Side chain substitutions in a minibinder against a Nitrosomonas PEGA domain-containing protein

The target was a PEGA domain-containing protein from Nitrosomonas.

Target sequence: MALEFIVVQYPEKREVFIDGQLCGLTDATLYIQTGTHRFHLGEPKNYHPSEIVQTIWNTNPLEPAVIVFEKEVST

Starting binder sequence: NQEAEAERSRKARRYEKRKRIREAKIALASAVAFARGQGMDMDEFFYELEQQIYRISDEEARRELLEALRELRREVRRQ

Modelled complex:
Amino acid sequence: MALEFIVVQYPEKREVFIDGQLCGLTDATLYIQTGTHRFHLGEPKNYHPSEIVQTIWNTNPLEPAVIVFEKEVST
Amino acid sequence: NQEAEAERSRKARRYEKRKRIREAKIALASAVAFARGQGMDMDEFFYELEQQIYRISDEEARRELLEALRELRREVRRQ
Repeated sequence: MALEFIVVQYPEKREVFIDGQLCGLTDATLYIQTGTHRFHLGEPKNYHPSEIVQTIWNTNPLEPAVIVFEKEVST
Repeated sequence: NQEAEAERSRKARRYEKRKRIREAKIALASAVAFARGQGMDMDEFFYELEQQIYRISDEEARRELLEALRELRREVRRQ
């Protein structure tokens, strides 16, 4: 099993969901299998994009893959 | 003064490198704890993780992370 290292960036600590499962928090190193994964921060959907699909490969603890979400600026 | 600027830049790069290595060691320890909690094959896990670390190009970082991994491996085997 190939384990990859990722960091999901967001201005606040909040839950990170990968392939529909709660896997951890933003701005912390998370672990997932090599391959294509679907990332989101759950409810409320006050961030964008609402979902990121990205292939994760060739990472290591020093050089994780970085997934970036931003706060939605509207009310 | 170009020499003062160059020195500040070198110190900043070394500080950032040390920070990244420290953070990587924390990530390594957390990954081991995660794998154990998931009931993964720890021999296979350590082998694959070691291969990921061997591919790191920075020699200092690679050596420090390999040392940290070996220590974690010894701790797991003691149990």

All structures and outcomes described here were predicted by a model, and none was measured in an experiment.

The first mutant changed Ala27 to Arg in the binder's first helix, and it was predicted to bind much more tightly than the starting design. The alanine had rested against target Thr29, with a backbone hydrogen bond to target Tyr31. Arginine lacked that bond but lay across target Phe5, Thr29, Pro61 and Pro64, and hydrogen bonded to Thr29 and the backbone of Pro61. Its shape probably suited this spot, since the long stem can cover nonpolar rings while the guanidinium tip donates hydrogen bonds. Here it bridged the target's strands and a neighbouring loop. This mutant became the running best.

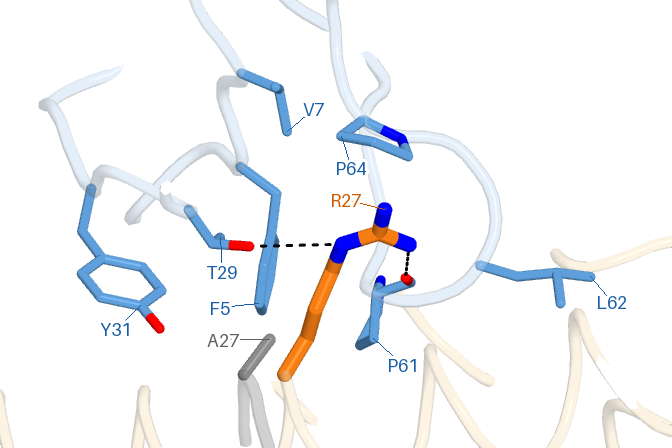
Binder Ala27 to Arg near target Phe5, Thr29, Pro61 and Pro64, with the old side chain in gray, the new one in orange and target residues in blue. In every panel, a dashed line is a polar contact in that particular model; the text goes by what most predictions agree on, which may be fewer bonds.

Ser30 to Leu, a turn further along the helix, left predicted binding about level with the running best. Serine had only grazed target Tyr31, and leucine did no more. The added hydrophobic surface apparently found little to cover, and Ser30 was kept.

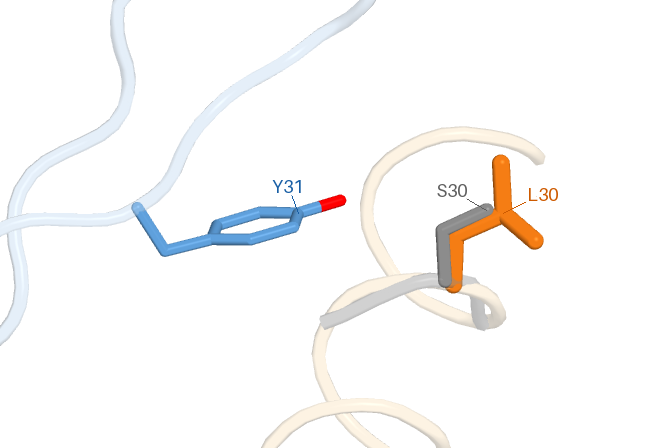
Binder Ser30 to Leu beside target Tyr31.

With Ala24 to Met, also in the first helix, the design was far less likely to bind, by the model. Alanine had sat against Pro61 and Leu62 in the target's loop. The mutant could not be placed reliably on the target, so there were no new contacts to interpret. A reasonable inference was that the helix passed too close to the loop to leave room for a long side chain. The substitution was dropped.

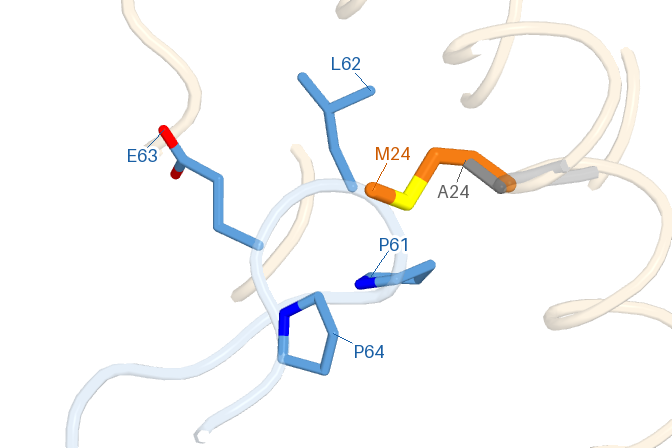
Binder Ala24 to Met, overlaid on the earlier design's pose, with target Pro61, Leu62, Glu63 and Pro64.

Ala24 to Ile was predicted to impair binding severely as well. Again the model found no dependable arrangement to replace the one in which alanine met target Pro61 and Leu62. Isoleucine is shorter than methionine but branches next to the backbone. That both a flexible and a branched hydrophobic residue fared so poorly suggested that size was the problem, and Ala24 stayed.

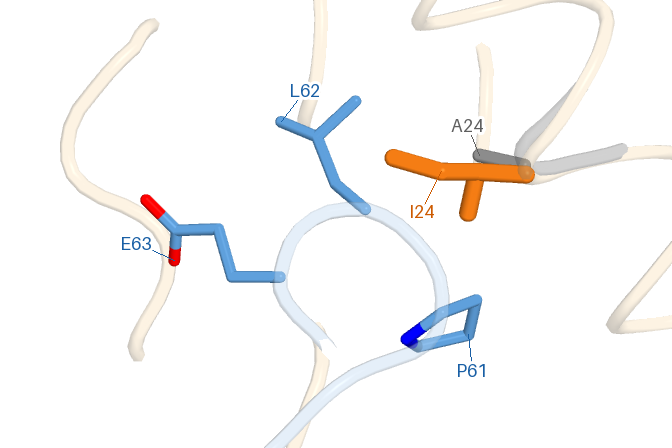
Binder Ala24 to Ile, superimposed on the earlier design's pose, with target Pro61, Leu62 and Glu63.

In the loop after the binder's second helix, Ile56 to Lys made the modelled interface deteriorate sharply. Isoleucine had touched target Asn60 and Leu62, whereas lysine kept only Asn60. Binder Leu49 also lost its contact with target Pro61. A flexible, charged side chain was probably a poor replacement as the hydrophobic partner of Leu62, and the running best was unchanged.

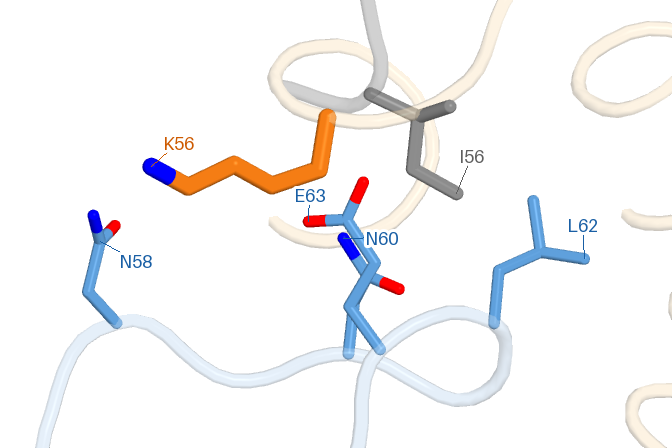
Binder Ile56 to Lys with target Asn58, Asn60, Leu62 and Glu63.

Glu48 to Asp, in the second helix, made no appreciable difference to predicted binding. Glutamate had lain against target Met1 and hydrogen bonded to its backbone, while the shorter aspartate touched target Ala2 instead. Chain ends are often mobile, which may be why this exchange at the target's N terminus mattered little. Glu48 was retained.

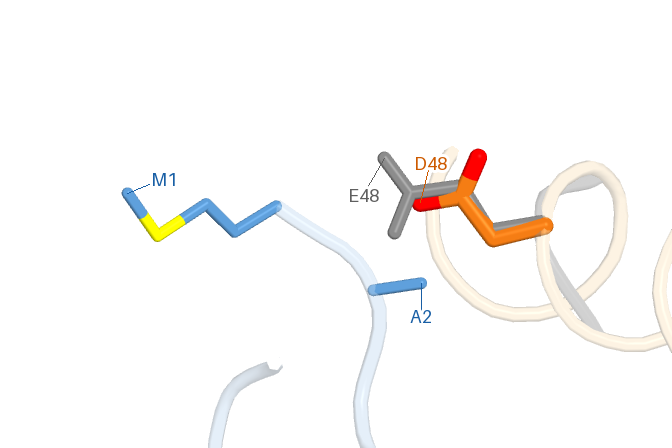
Binder Glu48 to Asp beside target Met1 and Ala2.

The mutant carrying Gln52 to Ser, a turn along the second helix, was expected to be a much weaker binder. Glutamine had hydrogen bonded to the backbones of target Leu3 and Thr59, linking a strand to the loop. Serine only brushed target Phe5, Thr59, Asn60 and Pro61. Binder Arg55 picked up a bond to the Thr59 backbone, but binder Leu49 came away from Pro61. Serine seemed too small to supply either the old bonds or useful packing in their place, and it was not adopted.

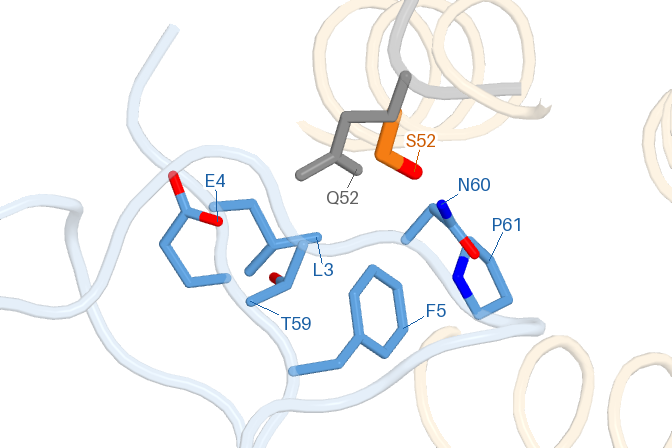
Binder Gln52 to Ser with target Leu3, Phe5, Thr59, Asn60 and Pro61.

Back in the first helix, Phe34 to Arg was predicted to impair binding greatly. The phenyl ring had covered target Leu3 and Tyr31, and arginine held on to Tyr31 alone. The effect spread, as binder Glu44 lost its hydrogen bond to the target Met1 backbone and binder Leu49 and Ile53 both left target Pro61. This nonpolar patch probably needed a hydrophobic partner, which may also have helped seat the rest of the binder. Phe34 remained.

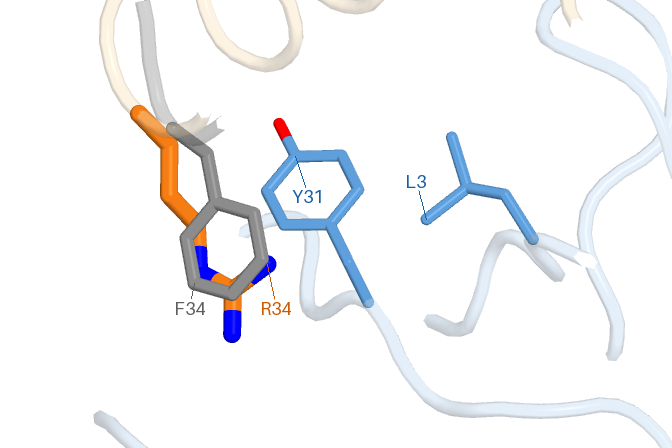
Binder Phe34 to Arg next to target Leu3 and Tyr31.

Leu49 to Gln, in the second helix, was predicted to improve binding. Leucine had made nonpolar contacts with target Phe5 and Pro61. Glutamine kept Phe5, gave up Pro61 and formed a hydrogen bond to the backbone of target Leu3. Elsewhere, binder Gln52 gained a hydrogen bond to target Glu4, and binder Ala31 lost its backbone bond to target Tyr31. The likely benefit was that the amide satisfied an available backbone group on the target's strand while the side chain still covered the aromatic ring. This mutant, carrying Arg27 and Gln49, became the running best.

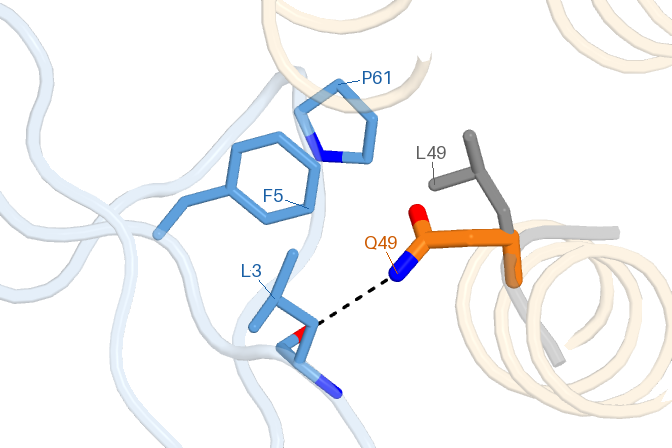
Binder Leu49 to Gln with target Leu3, Phe5 and Pro61.

Changing the binder's Ala31 to Tyr, in the first helix, gave a design predicted to bind far more weakly than the new running best. Alanine had fitted against target Phe5 and target Tyr31. The tyrosine kept those neighbours, reached target Leu3 and hydrogen bonded to its backbone, and the backbone bond to target Tyr31 returned. However, binder Met40 and Phe45 both lost Leu3, and binder Glu44 lost its bond to target Met1. The large ring appeared to win its own contacts by displacing those of its neighbours, so Ala31 was kept.

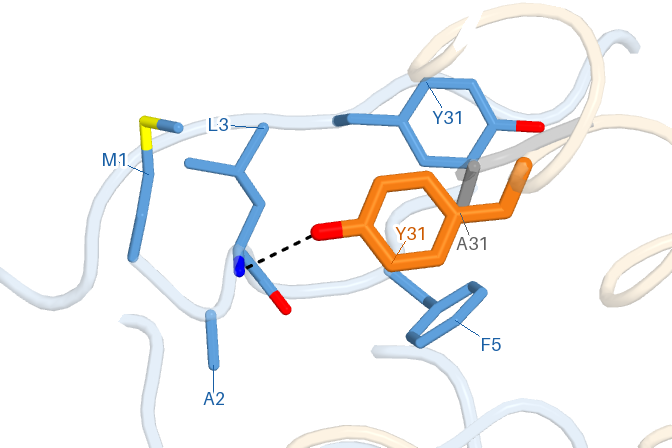
Binder Ala31 to Tyr among target Met1, Ala2, Leu3, Phe5 and Tyr31.

Leu28 to Phe, in the same helix, left the modelled interface about as good as before. The ring leaned on target Pro61 just as leucine had. Binder Ala61 gained a contact with target Leu62, while binder Gln52 lost its bond to the target Leu3 backbone. The position evidently tolerated this larger hydrophobic residue without profiting from it, and the running best kept Leu28.

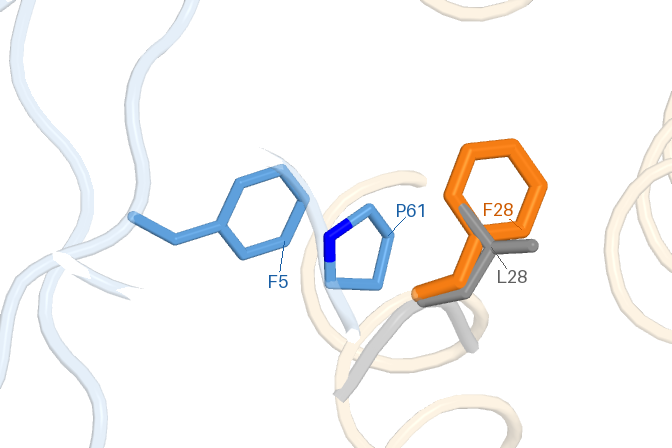
Binder Leu28 to Phe near target Phe5 and Pro61.

Arg27 to Ala restored the starting residue in the first helix, and by the model it made binding much less likely. Alanine touched only target Thr29. Gone were arginine's contacts with target Phe5, Pro61 and Pro64 and its hydrogen bonds to Thr29 and the Pro61 backbone. The bridge between strands and loop thus seemed to remain important with Gln49 present, and Arg27 stayed.

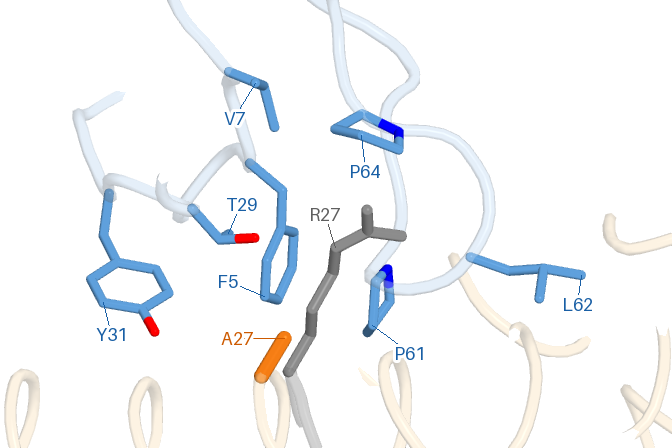
Binder Arg27 to Ala with target Phe5, Thr29, Pro61 and Pro64.

Gln52 to Tyr, in the second helix, was expected to give a weaker binder. Glutamine's hydrogen bonds to target Glu4 and to the backbones of target Leu3 and Thr59 gave way to a contact with target Ala2, and binder Glu48 regained a bond to the target Met1 backbone. The bulky ring probably could not take glutamine's place between the strand and the loop. It was not carried forward.

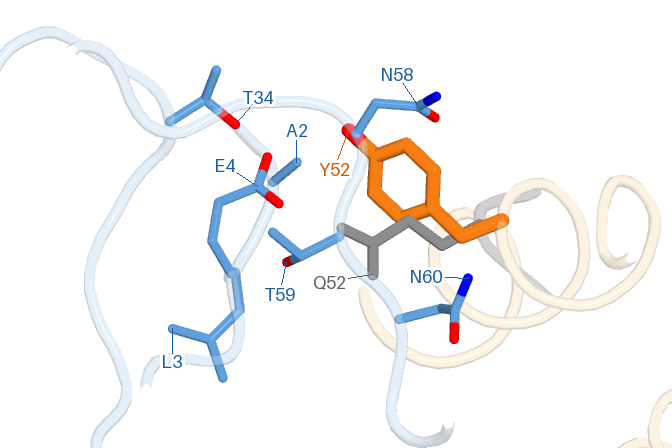
Binder Gln52 to Tyr with target Ala2, Leu3, Glu4 and Thr59.

With Gln52 to Thr, the design was predicted to bind about as tightly as the running best. Threonine made none of glutamine's hydrogen bonds, and binder Gln49 lost its bond to target Leu3 too. In exchange, threonine settled against target Asn60, and binder Glu48 both touched target Met1 and bonded to its backbone. Glutamine's bonds were therefore replaceable. Firm contact with the target's loop, which serine and tyrosine lacked, may have been what counted, though the contacts did not fully explain the pattern and serine had been tried before Gln49 was present. Gln52 was retained.

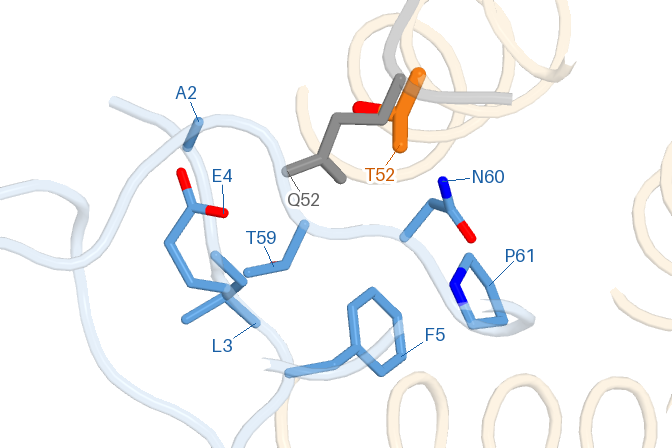
Binder Gln52 to Thr with target Leu3, Glu4, Thr59 and Asn60.

Leu28 to Tyr, in the first helix, caused a large deterioration in the modelled interface. Tyrosine kept leucine's contact with target Pro61 and added target Phe5, but binder Arg27 lost target Phe5 and Pro64, and binder Gln49 lost Phe5 as well. Since phenylalanine had been tolerated here, the extra hydroxyl was the likely cause. It may have crowded these neighbours or been costly to bury among nonpolar groups. Leu28 stayed.

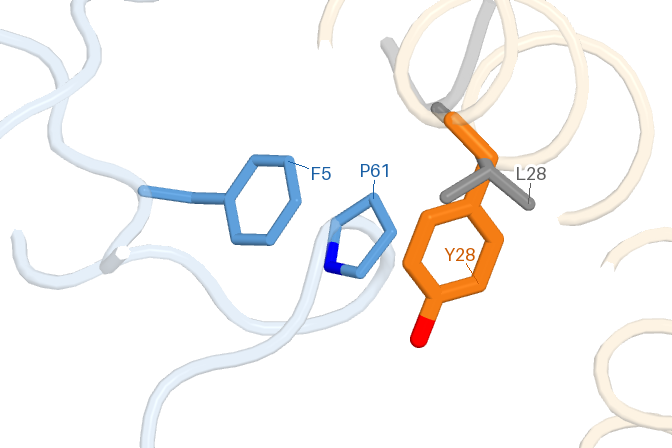
Binder Leu28 to Tyr near target Phe5 and Pro61.

Glu48 to Met, in the second helix, was predicted neither to improve nor to impair binding noticeably. In the running best, glutamate rested against target Ala2, and methionine did the same. Together with the aspartate result, this suggested that neither charge nor exact length mattered much here. The running best did not change.

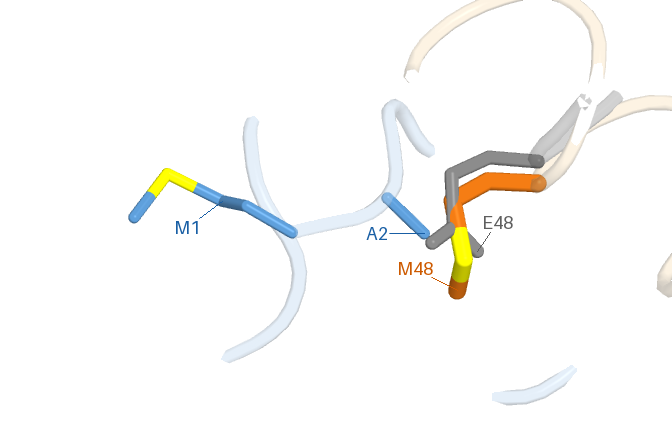
Binder Glu48 to Met beside target Met1 and Ala2.

The loop substitution Ile56 to His produced a mutant predicted to bind much more weakly. Histidine left target Asn60 and Leu62 for target Glu63, which it touched and hydrogen bonded to. The bonds from binder Gln49 to target Leu3 and from binder Gln52 to target Glu4 also disappeared. Like lysine, histidine gave up Leu62, supporting the idea that hydrophobic contact there was worth more than a new polar interaction. Ile56 was kept.

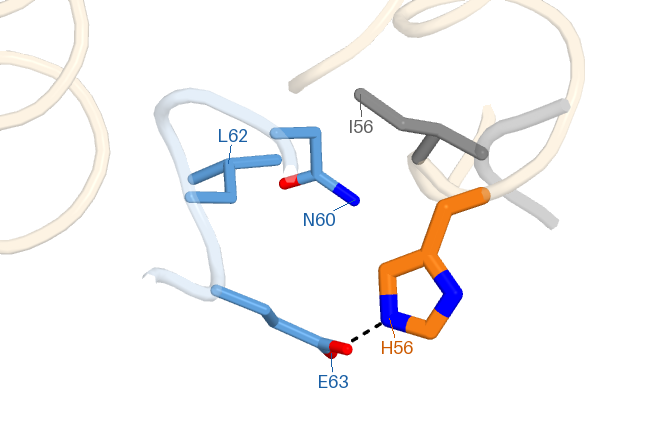
Binder Ile56 to His with target Asn60, Leu62 and Glu63.

Ile53 to Pro, in the second helix, made the design far less likely to bind, according to the model. Isoleucine had pressed against target Pro61, whereas proline had no lasting contact with the target. Binder Gln49 lost target Phe5, and binder Gln52 lost its bonds to target Leu3 and Glu4, although binder Arg55 gained packing against target Asn58. Proline lacks the backbone NH that a helix uses for hydrogen bonding, so it probably distorted this stretch besides removing a contact. It was discarded.

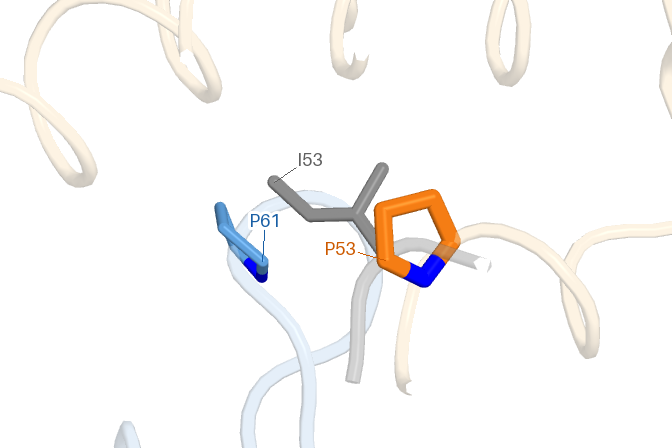
Binder Ile53 to Pro beside target Pro61.

Ile53 to Ser was predicted to impair binding, though less heavily than proline. Serine also failed to keep isoleucine's contact with target Pro61, but without the losses at neighbouring positions. This suggested that the hydrophobic contact was useful in itself and that proline had added a structural penalty. Ile53 remained.

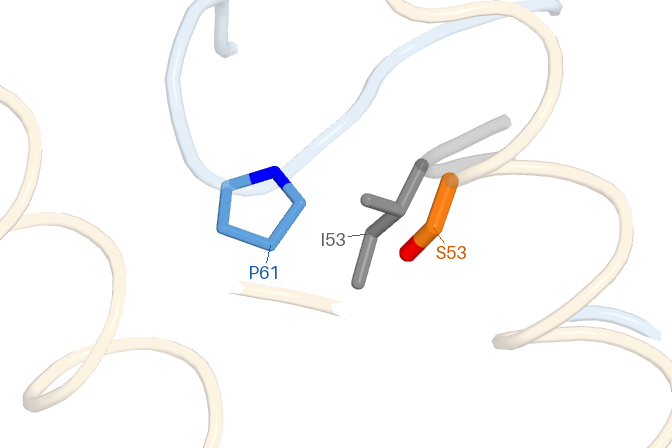
Binder Ile53 to Ser beside target Pro61.

The best design overall carried Ala27 to Arg and Leu49 to Gln. It was predicted to bind much more tightly than the starting design, and its interface was modelled with confidence.

Final binder sequence: NQEAEAERSRKARRYEKRKRIREAKIRLASAVAFARGQGMDMDEFFYEQEQQIYRISDEEARRELLEALRELRREVRRQ

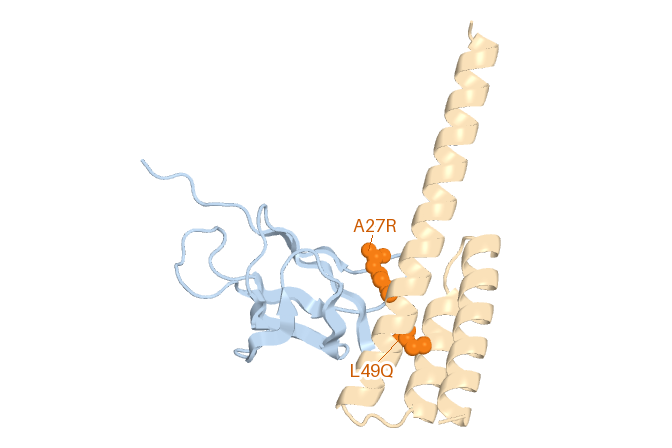
The whole final complex, with the target in pale blue, the binder in pale orange and the substituted side chains Arg27 and Gln49 as orange spheres.

The predictions favored a binder that covered both the target's strand residues Leu3, Phe5, Thr29 and Tyr31 and its loop around Pro61 and Leu62. Long polar side chains did well where they could pack and also hydrogen bond to the target's backbone, as arginine did at binder position 27 and glutamine at 49. Around them, the model preferred hydrophobic binder residues: Phe34 on target Leu3 and Tyr31, Ile53 on target Pro61, Ile56 on target Leu62, and leucine or phenylalanine at position 28. Alanine was favored at binder positions 24 and 31, where space appeared tight. Position 52 accepted glutamine or threonine, while positions 30 and 48 were indifferent to the substitutions tried.

On the binder, the predictions argued against bulk at 24 and 31, tyrosine at 28, serine or tyrosine at 52, polar or charged replacements at 34, 53 and 56, and proline within the helix at 53. They also favored judging a side chain by its effect on the whole interface, since the tyrosines at 28 and 31 each gained contacts while their neighbours lost them, and predicted binding fell sharply.